Mutations in a minibinder against CcmA

The starting design was an 80-residue minibinder with no reliably predicted position on its target, the cell shape determination protein CcmA from a Halobacteriovoraceae bacterium. All structures and effects described here were computed, and none has been confirmed by experiment.

Target sequence: MKESDFKSLNFTLLGKNSEYEGDLRISGDTVVNCRVKGTLTILDGAKLTLEREAFVEGSIYCQDIEIFGEVKGSISASGSMTVRASGRVSGIINAQNLSVYPGALLNIEGKAQDQTVS

Starting design: GKEFYFKNVQIQQKGGINMSLKEFTKRIAIAILQAEKKYGKKKKEYEVRINEKGNFEVYDAKSGKKLEELSEEDFKELEQ

A model of the two together, with the target as the first chain:
């Protein structure tokens, strides 16, 4: 393993049966499988995975996100958002691409603009 | 263009959906516009469902009445 490869190894797991509150700023690929209240920011364009027991209440900032658990609040993904069959998202979302599996529940509010009238 | 407001988007399609959020919201707007052309109603709140066939269904949020259903082929025609 090259020294640069070793220094680039970033991975965080917030395991089940834990609770975190506040402003979490995490570098590298991150898996959450617990309750988080507040702001969760994933730096450096890394991927965020919310596992089945994850419950995030507040705001999420990331590039790519995959959701098996629950989010209440807002998600700002600069890349893709994938909501798996067990996933539950309520609130406001922003992403470039949206993938939703059967069984997922999106309880979102928004505006749509008619672009066929221009 | 005209802005439309919606609440509660439900996806029941087998295989799910995969599209840009911009394209997703555009299709919601098109579907709502078609419902308004048929019923002439303004300032309605809408619910959108994507059913098991992948079609966009538009409902009157208050009454629960189904107002419109659009297939992929309908969107291709309307987006021209």
């Amino acid at each position: 393993m090259k020294e640069s490869d070793f220094k680039s190894l970033n991975f965080t797991l917030l395991g089940k049966n834990s609770e975190y509150e506040g402003d979490l700023r995490i570098s590298g690929d991150t898996v959450v499988n617990c309750r988080v209240k507040g702001t969760l920011t994933i730096l450096d364009g890394a991927k965020l995975t919310l596992e089945r027991e994850a419950f995030v209440e507040g705001s999420i900032y990331c590039q790519d996100i995959e959701i098996f658990g629950e989010v209440k609040g807002s998600i700002s993904a600069s890349g893709s958002m994938t909501v798996r069959a067990s996933g539950r998202v309520s609130g406001i979302i922003n992403a470039q691409n949206l993938s939703v599996y059967p069984g997922a529940l999106l309880n979102i509010e928004g505006k749509a603009q008619d672009q066929t009238v221009s | 263009g005209k802005e439309f407001y919606f609440k509660n988007v439900q996806i029941q399609q087998k295989g799910g959906i995969n599209m840009s959020l911009k394209e997703f919201t555009k299709r919601i707007a098109i579907a709502i516009l078609q419902a308004e052309k048929k019923y002439g109603k303004k300032k309605k709140e809408y619910e959108v469902r994507i059913n098991e066939k992948g079609n966009f269904e538009v409902y009157d949020a208050k009454s629960g009445k189904k107002l419109e259903e659009l297939s992929e082929e309908d969107f291709k025609e309307l987006e021209q």

Each mutant was made from, and compared with, the best design so far, called the reference.

Mutant 1. When F to Y at position 4 and L to M at position 21 were introduced, predicted binding improved, and this became the reference. The binder now had a defined placement. Y4, in its first strand, made a backbone hydrogen bond with target A112. M21, in its first helix, lay against target I93, A95, Q96 and L98 and bonded to the Q96 backbone. Flexible methionine may suit that largely nonpolar patch, but neither mutation was tested alone.

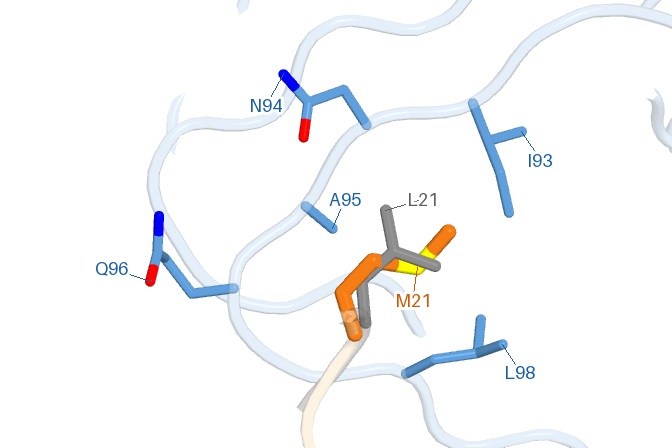
L to M at position 21 beside target I93, N94, A95, Q96 and L98, with the old side chain gray, the new one orange and target residues blue. Throughout, dashed lines are the polar contacts of just the one model drawn; only those that persist from model to model count as bonds in the text.

Mutant 2. F to K at position 6 with G to M at position 15 was expected to lower affinity sharply. The binder lost its defined placement. F6 had covered target I108 through A112, whereas loop residue G15 only grazed target P102. Replacing a broad aromatic contact with a charged chain was the likelier cause.

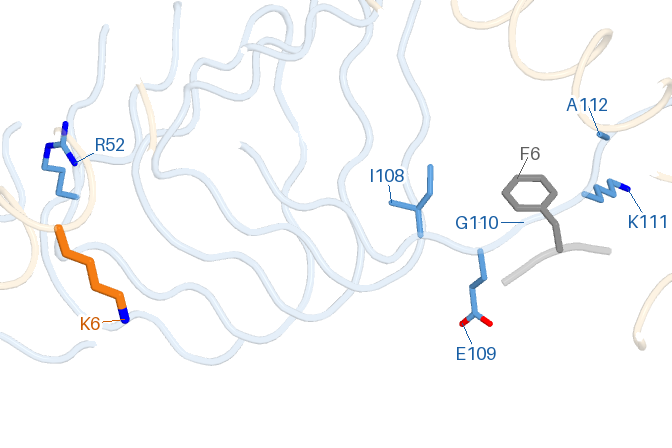
F to K at position 6, laid onto the earlier design's pose, beside target I108 through A112.

Mutant 3. For K to P at position 14 with L to K at position 33, the predicted outcome was essentially unchanged affinity. Loop position 14 skimmed target P102 either way. Helix residue K33 formed a salt bridge with target D114, which L33 had hardly reached, but binder E3 stopped packing against target K111. The reference was kept.

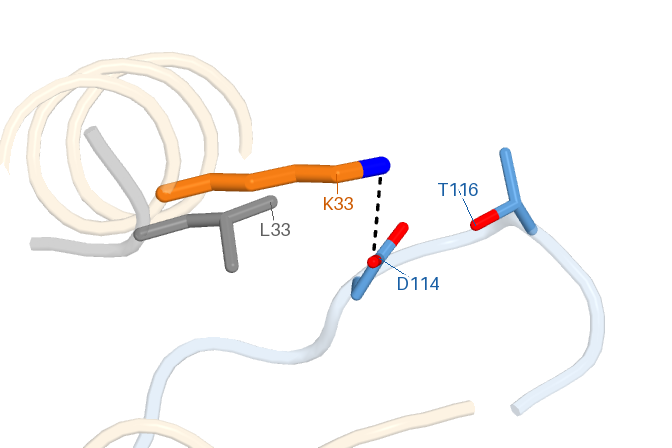
L to K at position 33 near target D114 and T116.

Mutant 4. After I to V at position 17 and T to V at position 25, the binder showed a loss in predicted affinity and could not be placed reliably. I17, in the third strand, had both touched target V100 and bonded to its backbone, while helix residue T25 had rested on target A112. The mutations removed a methyl group and a hydroxyl respectively, and either could have mattered.

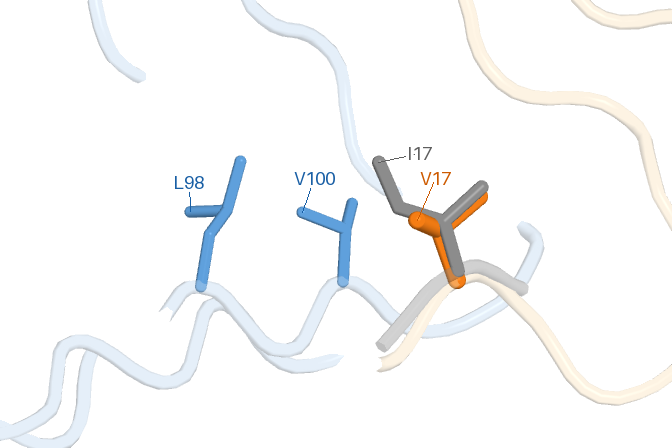
I to V at position 17 near target L98 and V100.

Mutant 5. With E to D at position 3, Q to T at position 10 and S to N at position 20, modelled binding held steady. The shorter D3 still touched target K111 but lost the salt bridge. T10 remained peripheral, and N20 gained a hydrogen bond to the backbone of target Q96. Binder V9 switched backbone partners from target I108 to L106. The reference stood.

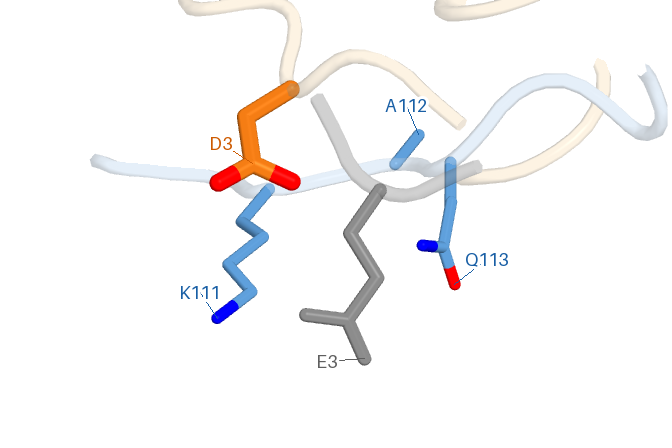
E to D at position 3 beside target K111, A112 and Q113.

Mutant 6. N to R at position 8 with M to A at position 21 was expected to leave affinity about the same. The binder shifted, losing backbone bonds to target G110, A112 and D114 and pairing further back along that strand. Loop residue R8 lay on target L105, whereas N8 had bonded to the I108 backbone. The small A21 kept target I93 and A95 but no longer reached L98. This alternative fit was not kept.

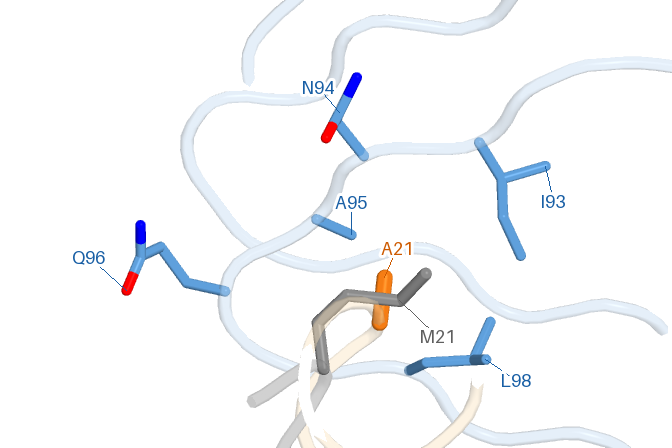
M to A at position 21 beside target I93, N94, A95, Q96 and L98.

Mutant 7. For Q to L at position 13 with M to Y at position 21, the prediction was little change in affinity. Q13 had only brushed target P102, while L13 packed against V100 and bonded to the G103 backbone. Y21 hydrogen-bonded to the backbone of target I93 but gave up L98, and binder F24 left target I108. Gains and losses may have cancelled, and the reference stayed.

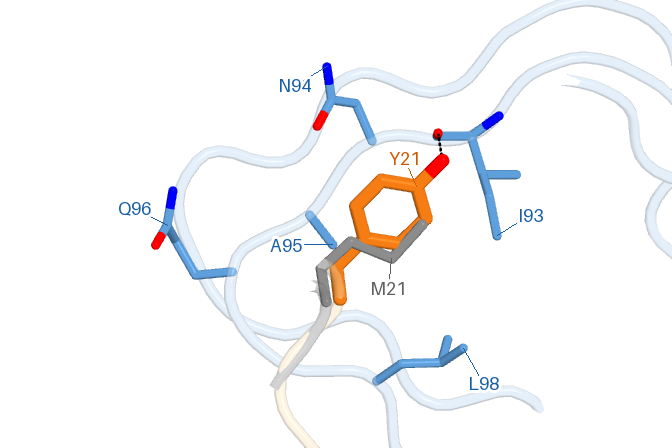
M to Y at position 21 beside target I93, N94, A95, Q96 and L98.

Mutant 8. After I to V at position 17 and N to L at position 18, predicted affinity fell below the reference, with no dependable placement. N18 had hydrogen-bonded to target N97 and S99, which a leucine side chain cannot do. That was a plausible cost, though inseparable from shortening I17 against target V100.

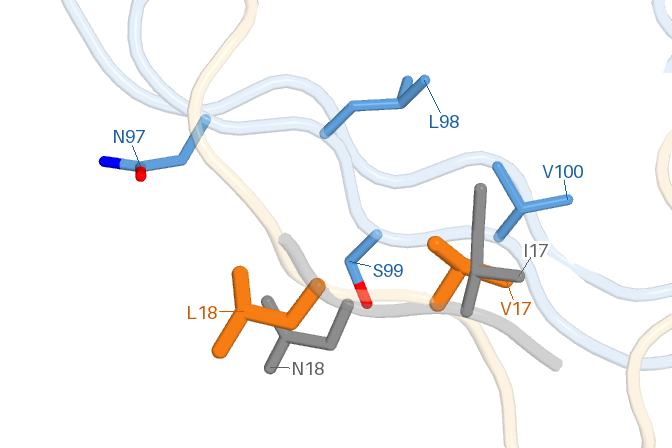
I to V at position 17 and N to L at position 18, near target N97, L98, S99 and V100.

Mutant 9. When Y to T at position 5, F to H at position 6 and I to V at position 17 were introduced, modelled binding declined and the placement became uncertain. Y5 had rested on target K111, and F6 on I108 through A112. Smaller, more polar side chains probably covered this stretch less well, although position 17 again confounded the comparison.

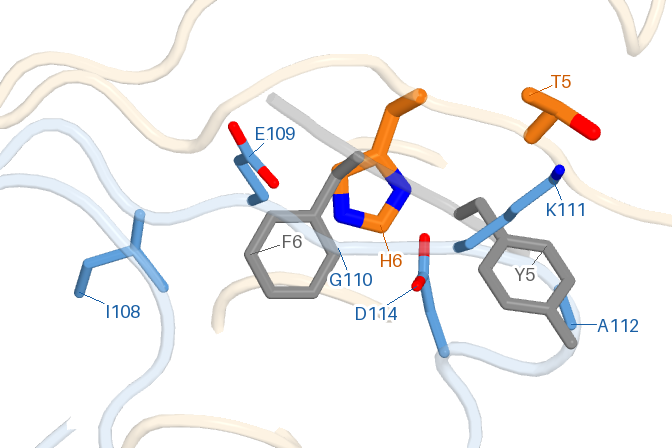
F to H at position 6 and Y to T at position 5, near target I108 through A112 and D114.

Mutant 10. N to R at position 8 with K to E at position 14 was expected to raise affinity greatly, and this became the reference. R8 packed against target N107, replacing the backbone bond from N8 to I108, and binder A29 gained contact with target Q113 and D114. Position 14 still only skimmed target P102. Arginine's long chain may have helped, but it brought no net gain in mutant 6, so the credit belonged to the pair.

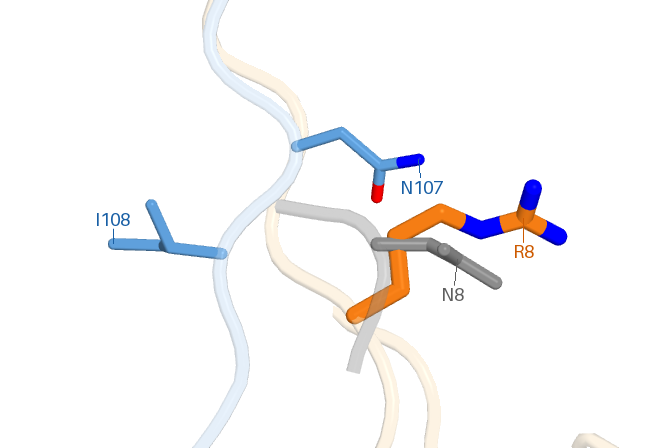
N to R at position 8 beside target N107 and I108.

Mutant 11. For K to R at position 2 with V to T at position 9, the predicted outcome was a large loss of affinity. No reliable placement remained. K2 had held target D114 through backbone hydrogen bonds, which arginine could also make. V9, in the second strand, had paired with and packed against target I108, so a hydroxyl there may have weakened a nonpolar contact.

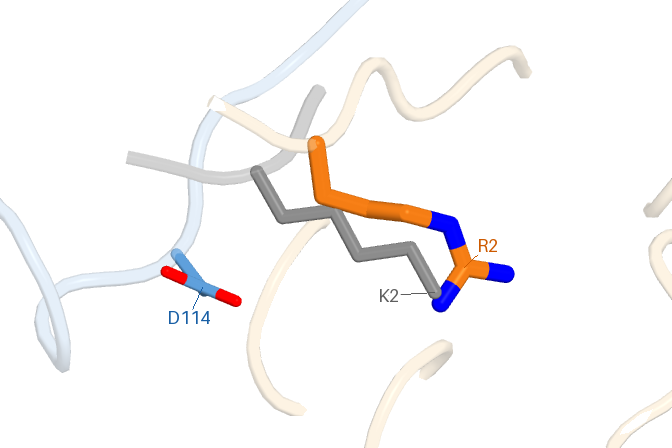
K to R at position 2, laid onto the earlier design's pose, near target D114.

Mutant 12. After I to T at position 11 and K to P at position 26, the binder showed a steep loss in predicted affinity and no settled position. I11 had touched hydrophobic target V100 and L106, and K26 had lain against target Q115. Threonine offers less nonpolar surface and proline tends to break a helix, so both were suspect.

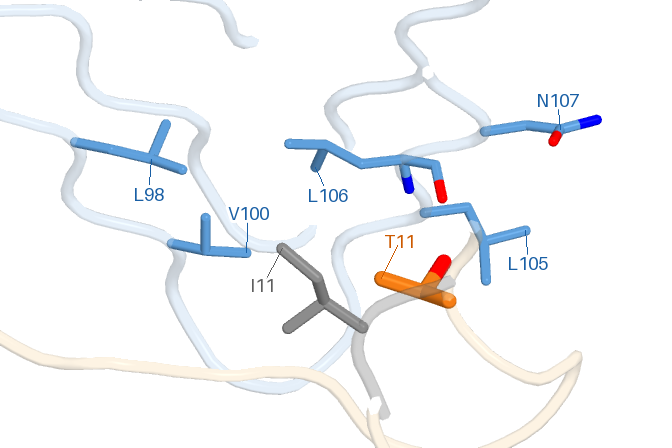
I to T at position 11, laid onto the earlier design's pose, near target L98, V100, L105, L106 and N107.

Mutant 13. When I to V at position 17 and T to V at position 25 were introduced into the newer reference, predicted binding declined sharply. V17 kept its backbone bond with target V100 but lost the packing against L98 and V100. V25 settled against target A112, while binder A29 left target Q113. Valine's shorter reach at position 17 may have contributed.

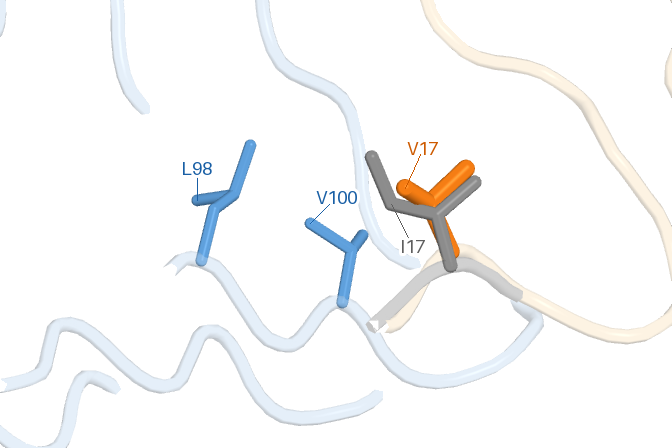
I to V at position 17 beside target L98 and V100.

Mutant 14. K to R at position 2 with Q to M at position 13 was expected to lower affinity severely. R2 kept the same bonds to target D114, and M13 brushed target P102 where Q13 had made no lasting contact. These contacts did not explain the loss.

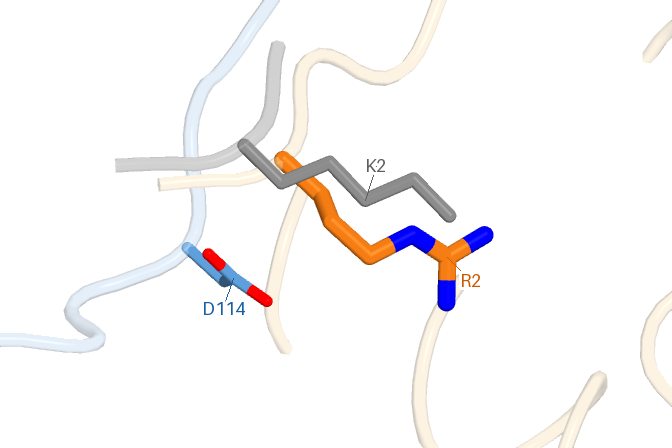
K to R at position 2 beside target D114.

Mutant 15. For V to T at position 9 with K to E at position 65, the prediction was a large loss of affinity. T9 still touched target I108 but lost the backbone bond, and binder M21 and A29 lost contact with target Q96 and D114 respectively. Position 65 lay off the interface throughout, so weaker strand pairing was the more direct, though unproven, explanation.

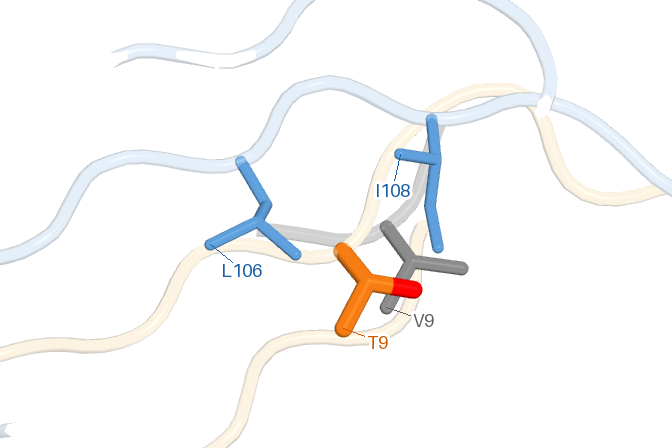
V to T at position 9 beside target L106 and I108.

Mutant 16. After V to T at position 9, I to V at position 17 and K to N at position 43, predicted affinity fell far below the reference, and the placement was unresolved. Loop residue K43 had no lasting target contact. The other mutations reduced the nonpolar surface facing target I108, L98 and V100, perhaps too much in combination.

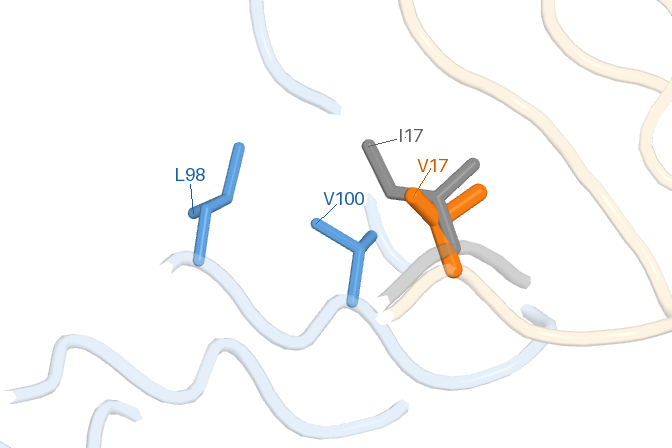
I to V at position 17 near target L98 and V100.

Mutant 17. With V to T at position 9, Q to M at position 13 and I to V at position 30, modelled binding improved greatly, and this became the reference. Unlike Q13, M13 packed against target V100, P102 and A104 and made backbone bonds with G103 and A104, extending the strand pairing. T9 kept its backbone bond to target I108 but stopped packing there, while binder R8 and I11 took up that contact. Position 30 stayed off the interface. T9 and M13 had each appeared in losing mutants, so their value seemed to depend on context, possibly including V30.

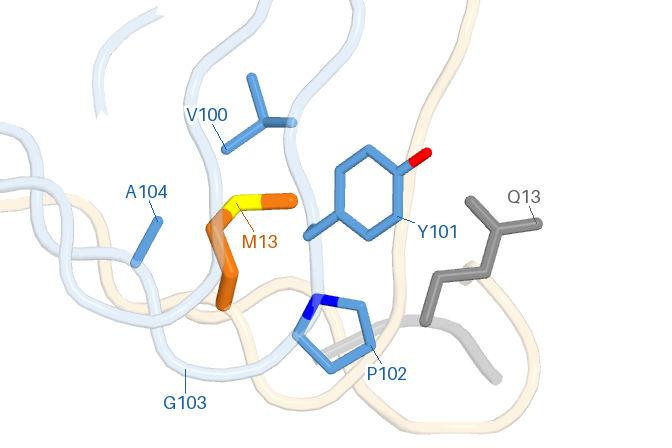
Q to M at position 13, with the old binder laid onto the new pose, beside target V100, Y101, P102, G103 and A104.

Mutant 18. I to V at position 17, K to I at position 44 and E to N at position 47 were expected to leave affinity roughly intact. Positions 44 and 47 stayed clear of the target. V17 again kept its backbone bond but lost the packing against target L98 and V100. The neighboring contact between binder M13 and target V100 may have made that tolerable. The reference was retained.

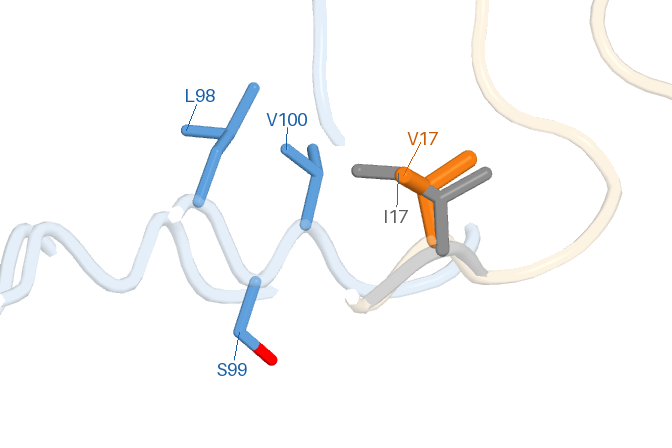
I to V at position 17 beside target L98, S99 and V100.

Mutant 19. For S to D at position 20 with F to L at position 24, the predicted outcome was a large loss of affinity, with no reliable placement. Helix residue F24 had spanned target L98 and L106, which the smaller leucine may not manage. S20 had only grazed target Q96 through L98, and a charge there could also have been costly.

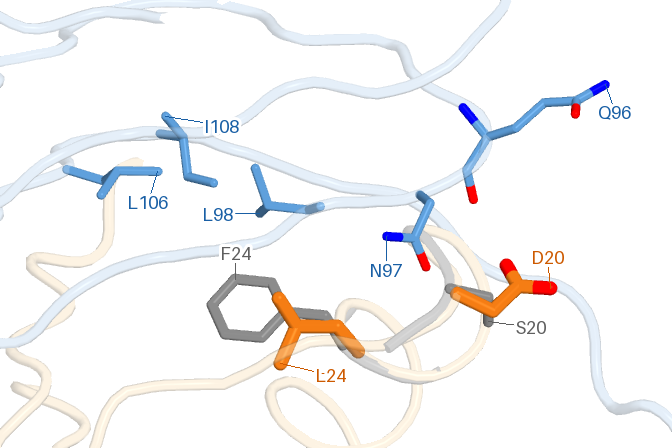
F to L at position 24 and S to D at position 20, near target Q96, N97, L98, L106 and I108.

The best design overall was mutant 17, with a confidently modelled interface and far better predicted binding than the start. It carried the mutations of mutants 1, 10 and 17: Y4, R8, T9, M13, E14, M21 and V30.

Final design: GKEYYFKRTQIQMEGGINMSMKEFTKRIAVAILQAEKKYGKKKKEYEVRINEKGNFEVYDAKSGKKLEELSEEDFKELEQ

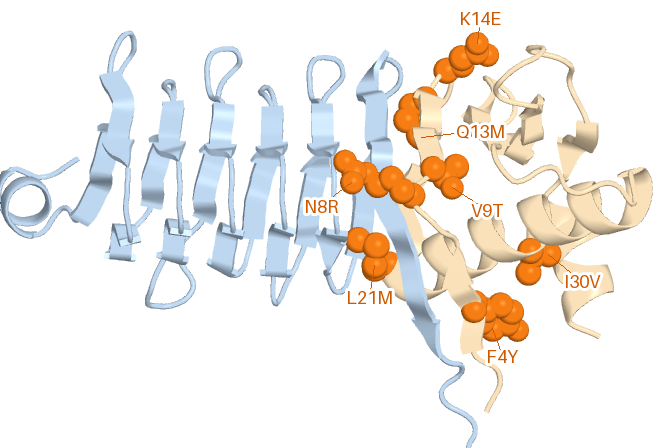
The whole final complex, with the target pale blue, the binder pale orange and side chains that differ from the start as orange spheres.

The predictions favored a binder that paired its backbone with two stretches of CcmA. Binder positions 2, 4, 6, 9, 11 and 13 followed the target from D114 back to G103, while positions 17, 19 and 21 paired with target V100, L98 and Q96.

Between these stretches, the predictions favored substantial nonpolar side chains: F6 over target I108 through G110, I11 on I108, M13 on V100 through A104, I17 on L98 and V100, and F24 on L98 and L106. Position 21 suited methionine, although mutants with alanine or tyrosine were comparable. Polar residues lined the edges, with R8 on target N107, N18 bonded to N97 and K26 forming a salt bridge with D114.

The predictions argued against polar replacements at positions 6 and 11, a smaller residue at 24, leucine at 18, proline at 26 and arginine at 2, though each was tested only alongside other mutations. Threonine at 9 and valine at 17 fared acceptably only once M13 and V30 were both present, and an added salt bridge or hydrogen bond did not by itself guarantee a predicted gain.